# Antibody side chains against bovine oocyte-expressed protein homolog

How can an antibody cover an oily surface while satisfying the polar and charged groups scattered across it? That is the problem posed by this largely helical site on the oocyte-expressed protein homolog of Bos taurus.

Target sequence: MVDNAGDYEARGDRLLGFPLPSPRVRIRPWWFPAQELRNPLVFFLEAWLADLIFGPDRALVPEMEWMSQALLMVDAVDAGNLVEVTVFARPAVQRQVKSVLLSQASVHREQRARAEKMEQLEEFLKAQAPGPQVPQHPVA

Starting antibody Fv: VH: QVQLQESGPGLVKPSQTLSLTCSFSGFSLTSEKDNVGWIRQPSGKGLEWLAHIYSGDFKFYNPSLKSRLTISKDTSKNQVSLKITSVTAADTAVYFCAHDNTEYIGSDYWGQGTLVTVSS VL: DIQMTQSTSSLSASVGDRVTITCRASQSIQGLLNWYQQKPGKAVKLLIYYASTLQSGVPSRFSGSGSGTDYTLTISSLQQEDFATYFCQQRNMFKSTFGQGTKLEIK

Computed backbone of the complex, before any changes:
Amino acid sequence: MVDNAGDYEARGDRLLGFPLPSPRVRIRPWWFPAQELRNPLVFFLEAWLADLIFGPDRALVPEMEWMSQALLMVDAVDAGNLVEVTVFARPAVQRQVKSVLLSQASVHREQRARAEKMEQLEEFLKAQAPGPQVPQHPVA
Amino acid sequence: QVQLQESGPGLVKPSQTLSLTCSFSGFSLTSEKDNVGWIRQPSGKGLEWLAHIYSGDFKFYNPSLKSRLTISKDTSKNQVSLKITSVTAADTAVYFCAHDNTEYIGSDYWGQGTLVTVSS
Amino acid sequence: DIQMTQSTSSLSASVGDRVTITCRASQSIQGLLNWYQQKPGKAVKLLIYYASTLQSGVPSRFSGSGSGTDYTLTISSLQQEDFATYFCQQRNMFKSTFGQGTKLEIK
Repeated sequence: MVDNAGDYEARGDRLLGFPLPSPRVRIRPWWFPAQELRNPLVFFLEAWLADLIFGPDRALVPEMEWMSQALLMVDAVDAGNLVEVTVFARPAVQRQVKSVLLSQASVHREQRARAEKMEQLEEFLKAQAPGPQVPQHPVA
Repeated sequence: QVQLQESGPGLVKPSQTLSLTCSFSGFSLTSEKDNVGWIRQPSGKGLEWLAHIYSGDFKFYNPSLKSRLTISKDTSKNQVSLKITSVTAADTAVYFCAHDNTEYIGSDYWGQGTLVTVSS
Repeated sequence: DIQMTQSTSSLSASVGDRVTITCRASQSIQGLLNWYQQKPGKAVKLLIYYASTLQSGVPSRFSGSGSGTDYTLTISSLQQEDFATYFCQQRNMFKSTFGQGTKLEIK
């Protein structure tokens, strides 16, 4: 089946062709099926997104795992520029978790871009003239 | 055009199970972008989120109600169902289903709502 | 669990007024905040998502702002069709909480 979720992370997995090494993980919950550990879904996010999505010190991960019936690992890679997200679950759950996390990442990227534009505008206005708002004739 | 419509029993006796159906058109639950949620509103009160269901049978429930809620879907019929067990008068409300787009993380299309009264 | 509080349950204003409705989260929600409009006899309408992004088809007189725990919806010049109840919602991947609503009455 052709996977239309073929972002850089999905393509990287296919190119490597290896099972990922077993990372340093929490103890598997006793209720989690061992069969679902075999073929995790792996993808990457910019490291600055990790605290926003998973909370400081990954504090939200246990609730995410419980709510989604998955095991999640979030590890810093590429000298701390990226985080590697590993999802152990049934394949349909893996894809849905990835889709939701990528959507949340997109929302945070957009918010950051907007905040940067507002900072640029604020610095431009400070460079014009400090003081009270004085009505000016419109240029147009 | 996205449309959703709720159907339910109108009147339910205490301790019984309330069953609701959302029938929709203009999207399907075959893509990861589209999902359906249930929200209720007691008379004169605010909105309370109940549950969401995504494609692939991925489900989330309001934690305070989770033990009583079951959400399910029938993709071939474009329907989503919600069951609430052991109802009381506190479950009297207008029940809405809504389409949710994962790109917004928000409910962009809502049904008109269906009133359910829990009464002896 | 996150609580969303709209401290004003009802307010009145005249056509043309600038109206501000507030919403406070019990903890930081990092801008994952939506605004909805509910009118009698009409389907609920999404106005704003991600705190400040205007939904397609919503008039530009509506705007949202805020961060952390404090968020606002502003209607810059109130119109007769804006009589409604307005709800904020915190929403993330797996759960959602609504404020109790603010009813806007037009004099």

Every structure and binding effect described here is computed, not measured. Residues are numbered sequentially along each chain, without an antibody numbering scheme. Each mutant is compared with the parent sequence, meaning the best design so far.

## Mutant 1

What verdict would you give heavy-chain p.Glu32Asp with light-chain p.Met93Ile? Unfavourable; predicted binding goes down.

Heavy-chain Glu32 forms a salt bridge with target Arg95, and light-chain Met93 rests against target Val100. Both replacements have less reach, which might weaken these contacts, but the mutant cannot be placed reliably. The starting design stays.

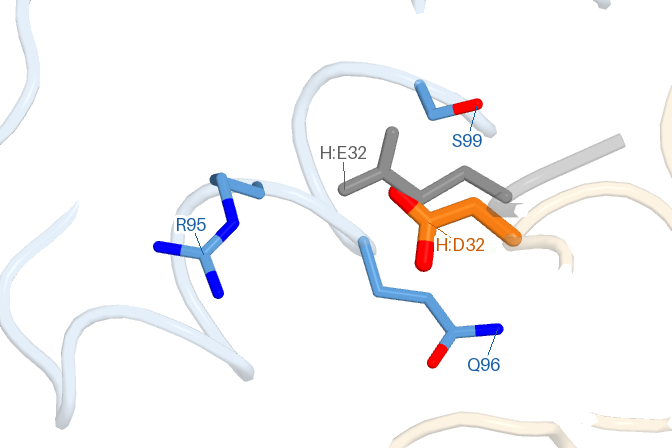
Heavy-chain p.Glu32Asp, old side chain gray and new orange, with target Arg95, Gln96 and Ser99 in blue. In every panel, a dashed line is a polar contact in that particular model; the discussion ignores those that don't recur across predictions.

## Mutant 2

Is binding gained or reduced with heavy-chain p.Glu103Tyr plus light-chain p.Gln30Met and p.Leu32Trp? Reduced, by prediction.

Originally, heavy-chain Glu103 grazes target Ser103 and Val107, light-chain Gln30 meets target Leu52, and light-chain Leu32 brushes target Gln104. Large rings can fill gaps or crowd them, and the new pose is too uncertain to say which happens. The swaps are dropped.

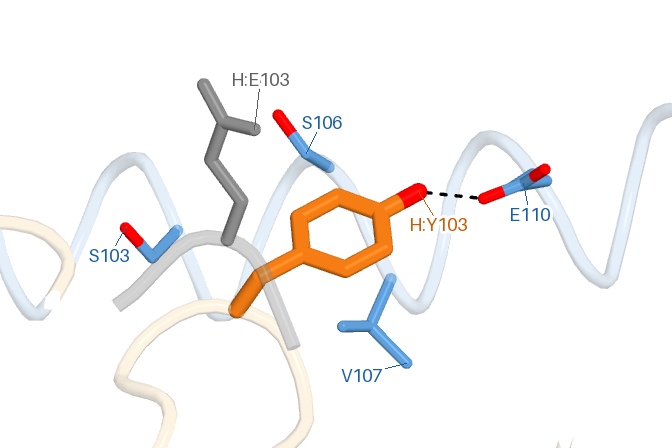
Heavy-chain p.Glu103Tyr beside target Ser103, Val107 and Glu110.

## Mutant 3

Is it true that light-chain p.Gln30Leu and p.Met93Tyr would leave binding unaffected? Yes, predicted binding is essentially unaffected.

The old side chains touch target Leu52 and Val100, respectively. Leucine and tyrosine can both sit against such nonpolar residues, though no dependable structure shows them doing so. The parent sequence stands.

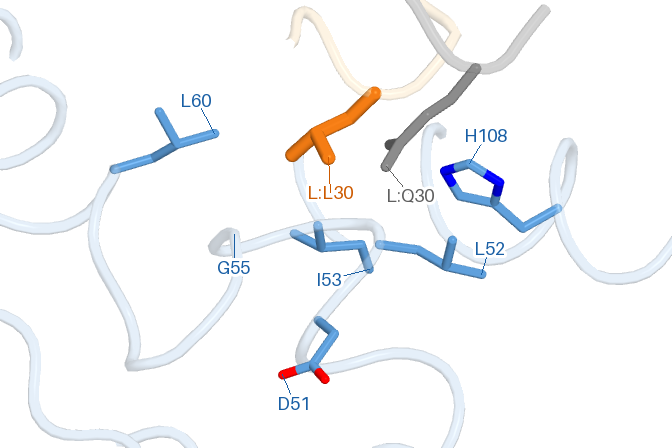
Light-chain p.Gln30Leu near target Leu52, Leu60 and His108.

## Mutant 4

Can a mutant with heavy-chain p.Gly56Val and p.Ile105Tyr out-bind the parent sequence? No, it is predicted to fall short.

Heavy-chain Gly56 skims target Ala92, while heavy-chain Ile105 leans on target Gln104. Both swaps add bulk, so crowding is plausible, but the geometry is unresolved. Neither is kept.

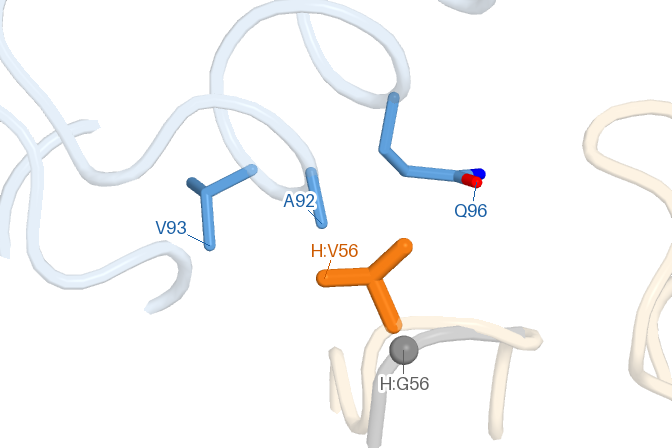
Heavy-chain p.Gly56Val near target Ala92, Val93 and Gln96, with the old binder overlaid on the new pose.

## Mutant 5

Might heavy-chain p.Glu32Asn with p.Tyr54Ser make the antibody bind more poorly? Yes, poorer binding is expected.

Asparagine lacks the charge that pairs with target Arg95, and serine lacks the ring that lies against target Gln96. Either loss could matter, although the new contacts are unknown. The pair is set aside.

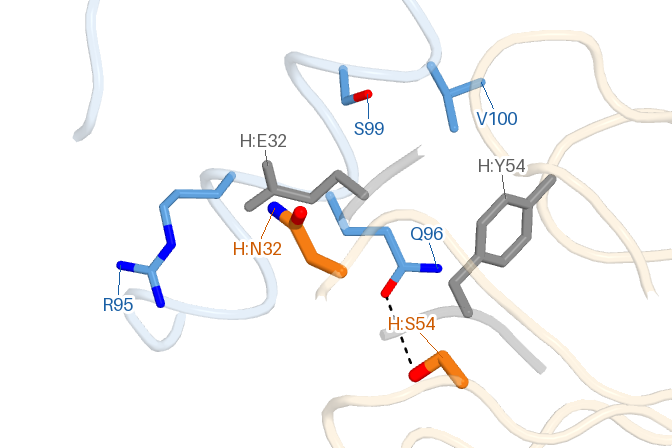
Heavy-chain p.Glu32Asn and p.Tyr54Ser with target Arg95, Gln96, Ser99 and Val100.

## Mutant 6

Would you expect heavy-chain p.Phe60Leu and p.Thr102Leu to destabilise the complex? No, it is predicted to be greatly stabilised.

Heavy-chain Leu60 keeps phenylalanine's contact with target Met67. Where threonine hardly reached target Ser103, heavy-chain Leu102 nestles against target Val100 and Ser103, with a backbone hydrogen bond to the latter. Light-chain Phe94 also gains contact with target Val100. A closer fit along this helix may explain the gain, but neither swap is tested alone. Both enter the parent sequence.

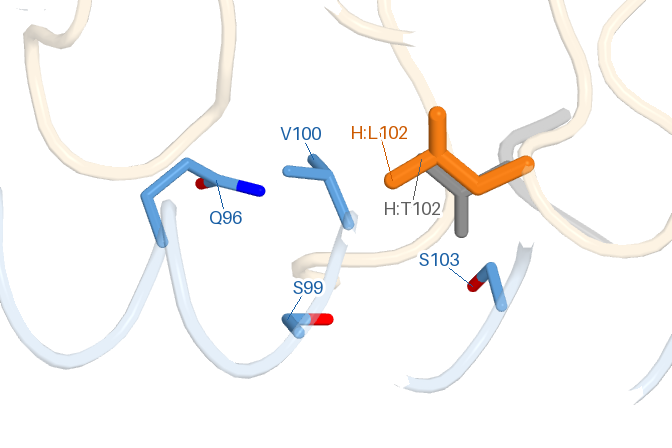
Heavy-chain p.Thr102Leu with target Ser99, Val100 and Ser103.

## Mutant 7

What verdict would you give light-chain p.Lys95Arg? Neutral; computed binding is flat.

Arginine loses lysine's packing against target Glu63 and Met67 but preserves the salt bridge to Glu63. Either positive side chain therefore seems adequate. The parent sequence is unchanged.

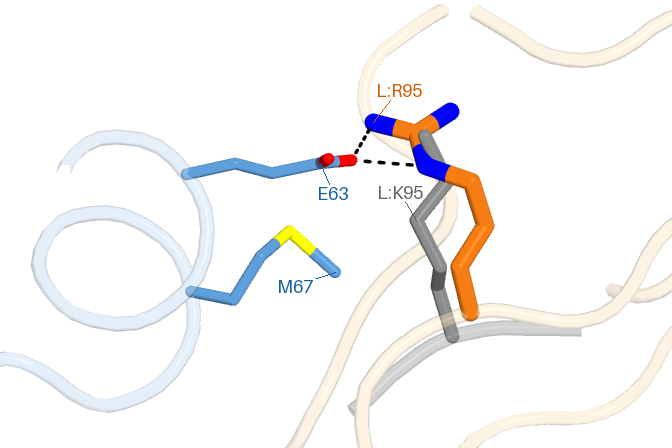
Light-chain p.Lys95Arg beside target Glu63 and Met67.

## Mutant 8

Is binding gained or reduced with heavy-chain p.Ser55Asp plus light-chain p.Met93Tyr and p.Lys95Arg? Neither; predicted binding is about the same.

Light-chain Tyr93 trades methionine's contacts with target Val100 and Gln104 for Leu60 and Met64, adding a hydrogen bond to Glu63 and a backbone one to Gln104. Light-chain Arg95 keeps the salt bridge, and heavy-chain position 55 still only brushes target Gln96. The new contacts bring no evident net benefit, and the mutant is not adopted.

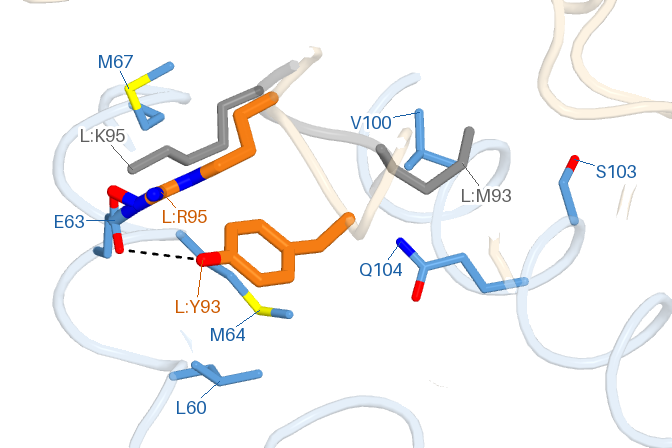
Light-chain p.Met93Tyr and p.Lys95Arg among target Leu60, Glu63, Met64 and Gln104.

## Mutant 9

Is it true that light-chain p.Asn92Tyr, p.Met93Tyr and p.Lys95Arg would leave binding unaffected? No, predicted binding rises sharply.

Light-chain Asn92 only grazed target Gln104, whereas tyrosine covers target Leu52 and Leu60 and hydrogen-bonds to the Leu52 backbone. Light-chain Tyr93 lies against target Leu60, Glu63 and Met64, and light-chain Arg95 pairs with Glu63.

Tyrosine's ring and hydroxyl suit an oily patch with exposed backbone. Comparison with mutant 8 points to p.Asn92Tyr, though that mutant's heavy-chain swap prevents a clean attribution. All three swaps are carried forward.

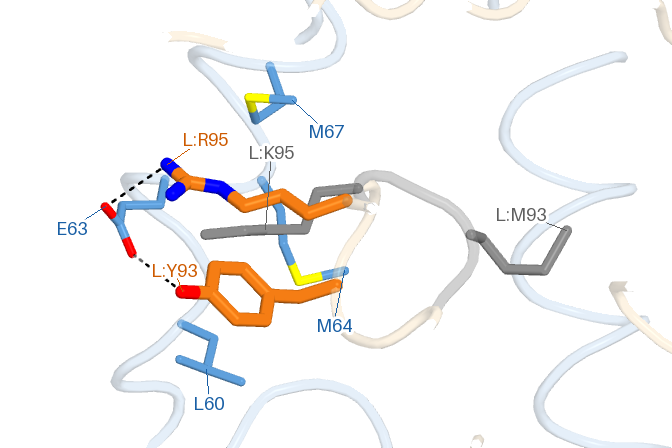
Light-chain p.Met93Tyr and p.Lys95Arg near target Leu60, Glu63, Met64 and Met67, with the old binder overlaid on the new pose.

## Mutant 10

Can a mutant with heavy-chain p.Glu32Asp and light-chain p.Gln30Asn out-bind the parent sequence? No, its modelled binding falls short.

Heavy-chain Asp32 makes a salt bridge with target Arg95 but loses glutamate's hydrogen bond to Ser99 and packing against Gln96. Light-chain Asn30 adds a hydrogen bond to the target's Leu52 backbone. Elsewhere, heavy-chain Asp57 loses its salt bridge to target Arg90, and heavy-chain Leu102 its backbone bond to target Ser103. These losses may outweigh the gains. Neither swap stays.

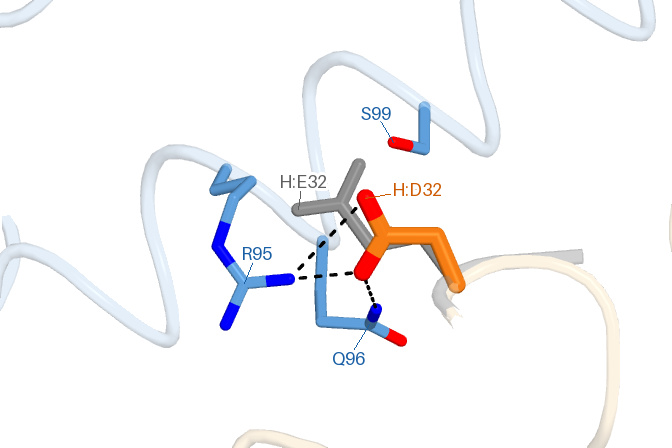
Heavy-chain p.Glu32Asp with target Arg95, Gln96 and Ser99.

## Mutant 11

Might the heavy-chain p.Leu102Gly mutant bind more poorly? No; binding is expected to be similar.

Glycine gives up packing against target Ser99, Val100 and Ser103, yet the backbone hydrogen bond to Ser103 survives. Leucine's bulk thus seems dispensable here, and mutant 6 may owe more to that bond or to heavy-chain p.Phe60Leu. The parent sequence retains leucine.

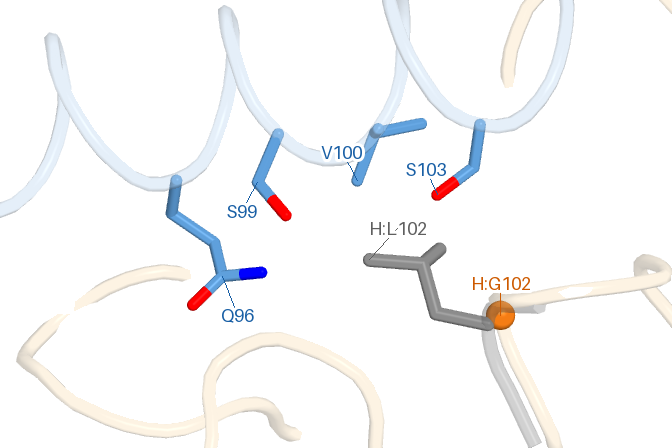
Heavy-chain p.Leu102Gly with target Ser99, Val100 and Ser103.

## Mutant 12

Would you expect heavy-chain p.Glu32Gln with light-chain p.Phe94Ile to destabilise the complex? Yes, severe destabilisation is predicted.

Light-chain Phe94 sits among target Met64, Met67, Ser68, Val100 and Leu101, a mostly hydrophobic cluster that isoleucine may fill poorly. Glutamine meanwhile removes the negative charge beside target Arg95. No trustworthy pose emerges, and the two effects cannot be separated. Both swaps are discarded.

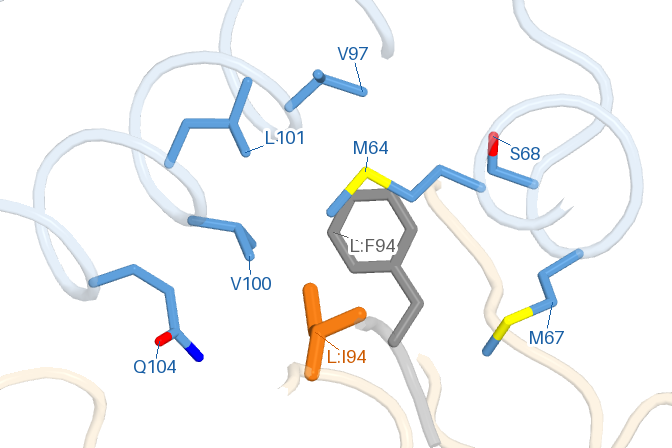
Light-chain p.Phe94Ile among target Met64, Met67, Val100 and Leu101.

## Mutant 13

What verdict would you give heavy-chain p.Gly56Ser plus light-chain p.Thr53Asn and p.Tyr92Arg? Mildly unfavourable; predicted binding dips slightly.

Heavy-chain Ser56 gains a hydrogen bond to target Gln96, and light-chain Asn53 preserves one to target Arg114. Light-chain Arg92 bonds to the target backbone at Asp51 and Leu52 and still touches Leu60, but loses the ring's packing against Leu52. Added polar contacts may not quite repay lost hydrophobic cover. The parent sequence stands.

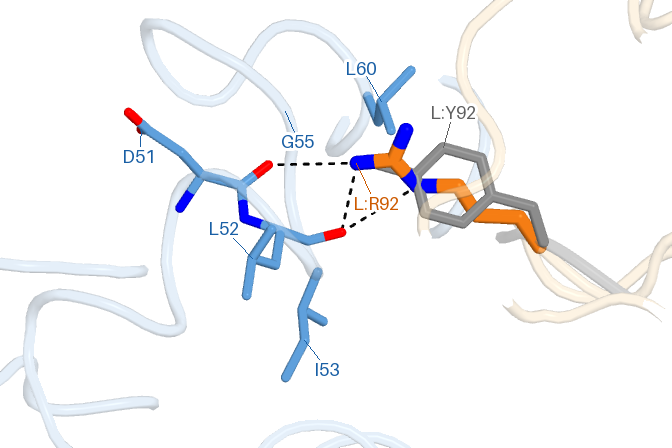
Light-chain p.Tyr92Arg near target Asp51, Leu52 and Leu60.

## Mutant 14

Is binding gained or reduced with heavy-chain p.Ser55Thr and p.Leu60His plus light-chain p.Gln30Tyr? Greatly reduced, by prediction.

Each position keeps its target partner: Gln96, Met67 and Leu52, respectively. Histidine even adds a hydrogen bond to target Ser68, and tyrosine reaches target His108, so the local contacts do not explain the drop. Losses elsewhere may contribute, as heavy-chain Tyr54 leaves target Val100 and heavy-chain Asp57 parts from target Arg90. Nothing is carried forward.

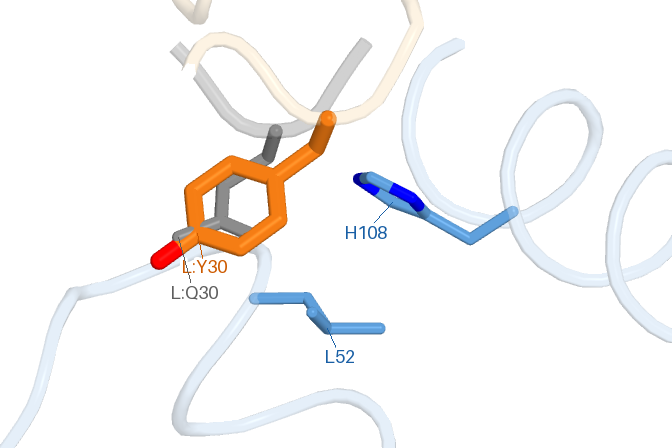
Light-chain p.Gln30Tyr with target Leu52 and His108.

## Mutant 15

Is it true that heavy-chain p.Phe58Leu would leave binding unaffected? No, computed binding rises.

Leucine touches target Ser68, Gln96 and Val97, just as phenylalanine did. Heavy-chain Leu60 now reaches target Ser68, and heavy-chain Lys66 hydrogen-bonds to the target's Trp66 backbone. The smaller side chain may let its neighbours settle closer. This swap joins the parent sequence.

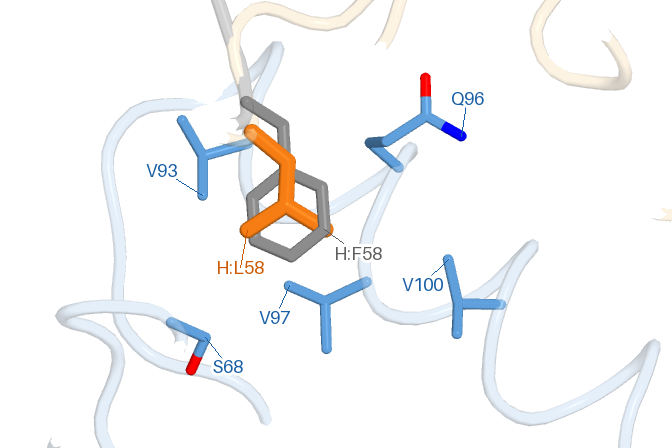
Heavy-chain p.Phe58Leu among target Ser68, Gln96 and Val97.

## Mutant 16

Can the heavy-chain p.Ile105Val mutant out-bind the parent sequence? No, the prediction is a tie.

Isoleucine rests against target Ser103 and Gln104, while the shorter valine only skims Ser103. That packing against polar residues apparently contributes little. Isoleucine stays.

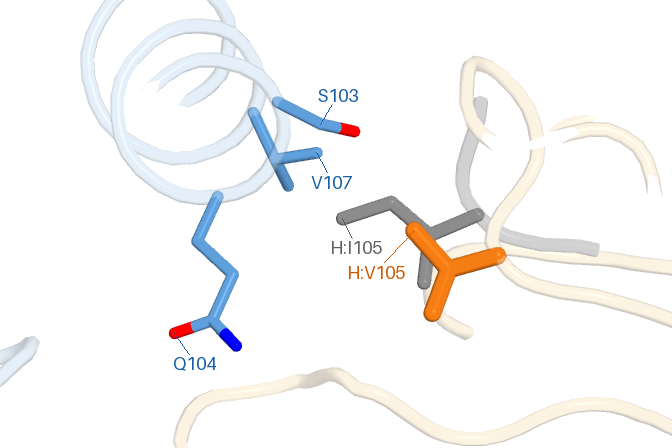
Heavy-chain p.Ile105Val near target Ser103, Gln104 and Val107.

## What this target wants

Mutant 15 is the best overall and is predicted to bind far better than the start. It carries heavy-chain p.Phe58Leu, p.Phe60Leu and p.Thr102Leu with light-chain p.Asn92Tyr, p.Met93Tyr and p.Lys95Arg.

Final sequence: VH: QVQLQESGPGLVKPSQTLSLTCSFSGFSLTSEKDNVGWIRQPSGKGLEWLAHIYSGDLKLYNPSLKSRLTISKDTSKNQVSLKITSVTAADTAVYFCAHDNLEYIGSDYWGQGTLVTVSS VL: DIQMTQSTSSLSASVGDRVTITCRASQSIQGLLNWYQQKPGKAVKLLIYYASTLQSGVPSRFSGSGSGTDYTLTISSLQQEDFATYFCQQRYYFRSTFGQGTKLEIK

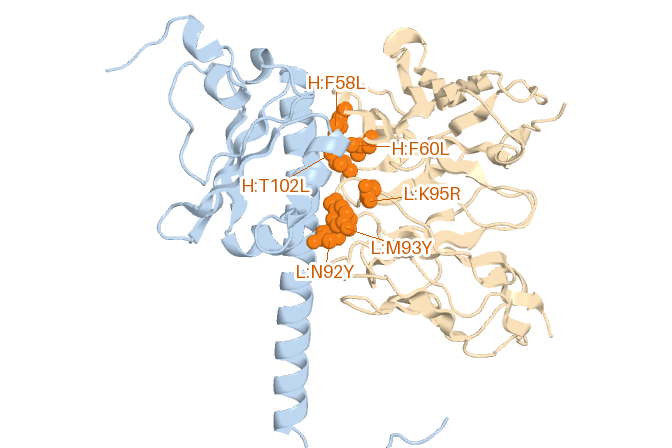
The whole final complex, target pale blue and binder pale orange, with side chains that differ from the start as orange spheres.

The predictions favour aromatic residues in the third light-chain binding loop: Tyr92 over target Leu52 and Leu60, Tyr93 against target Leu60 and Met64, and Phe94 among the target's methionines, Val100 and Leu101. Either lysine or arginine at light-chain 95 serves target Glu63.

On the heavy chain, they favour leucine over phenylalanine at 58, the only gain traced to a single swap, and possibly at 60, beside target Met67. They also favour keeping heavy-chain Glu32 beside target Arg95, heavy-chain Tyr54 and Ser55 at target Gln96, and heavy-chain Asp57 paired with target Arg90. Heavy-chain 102 and 105 tolerate smaller residues, and at 102 the backbone bond may matter more than the side chain.

The predictions argue against replacing heavy-chain Glu32, removing the rings at heavy-chain 54 or light-chain 92 and 94, or enlarging heavy-chain 56 and 105 together, although these warnings all rest on combined swaps. Extra hydrogen bonds do not guarantee better predicted binding, so judge each swap by the fit of the whole interface.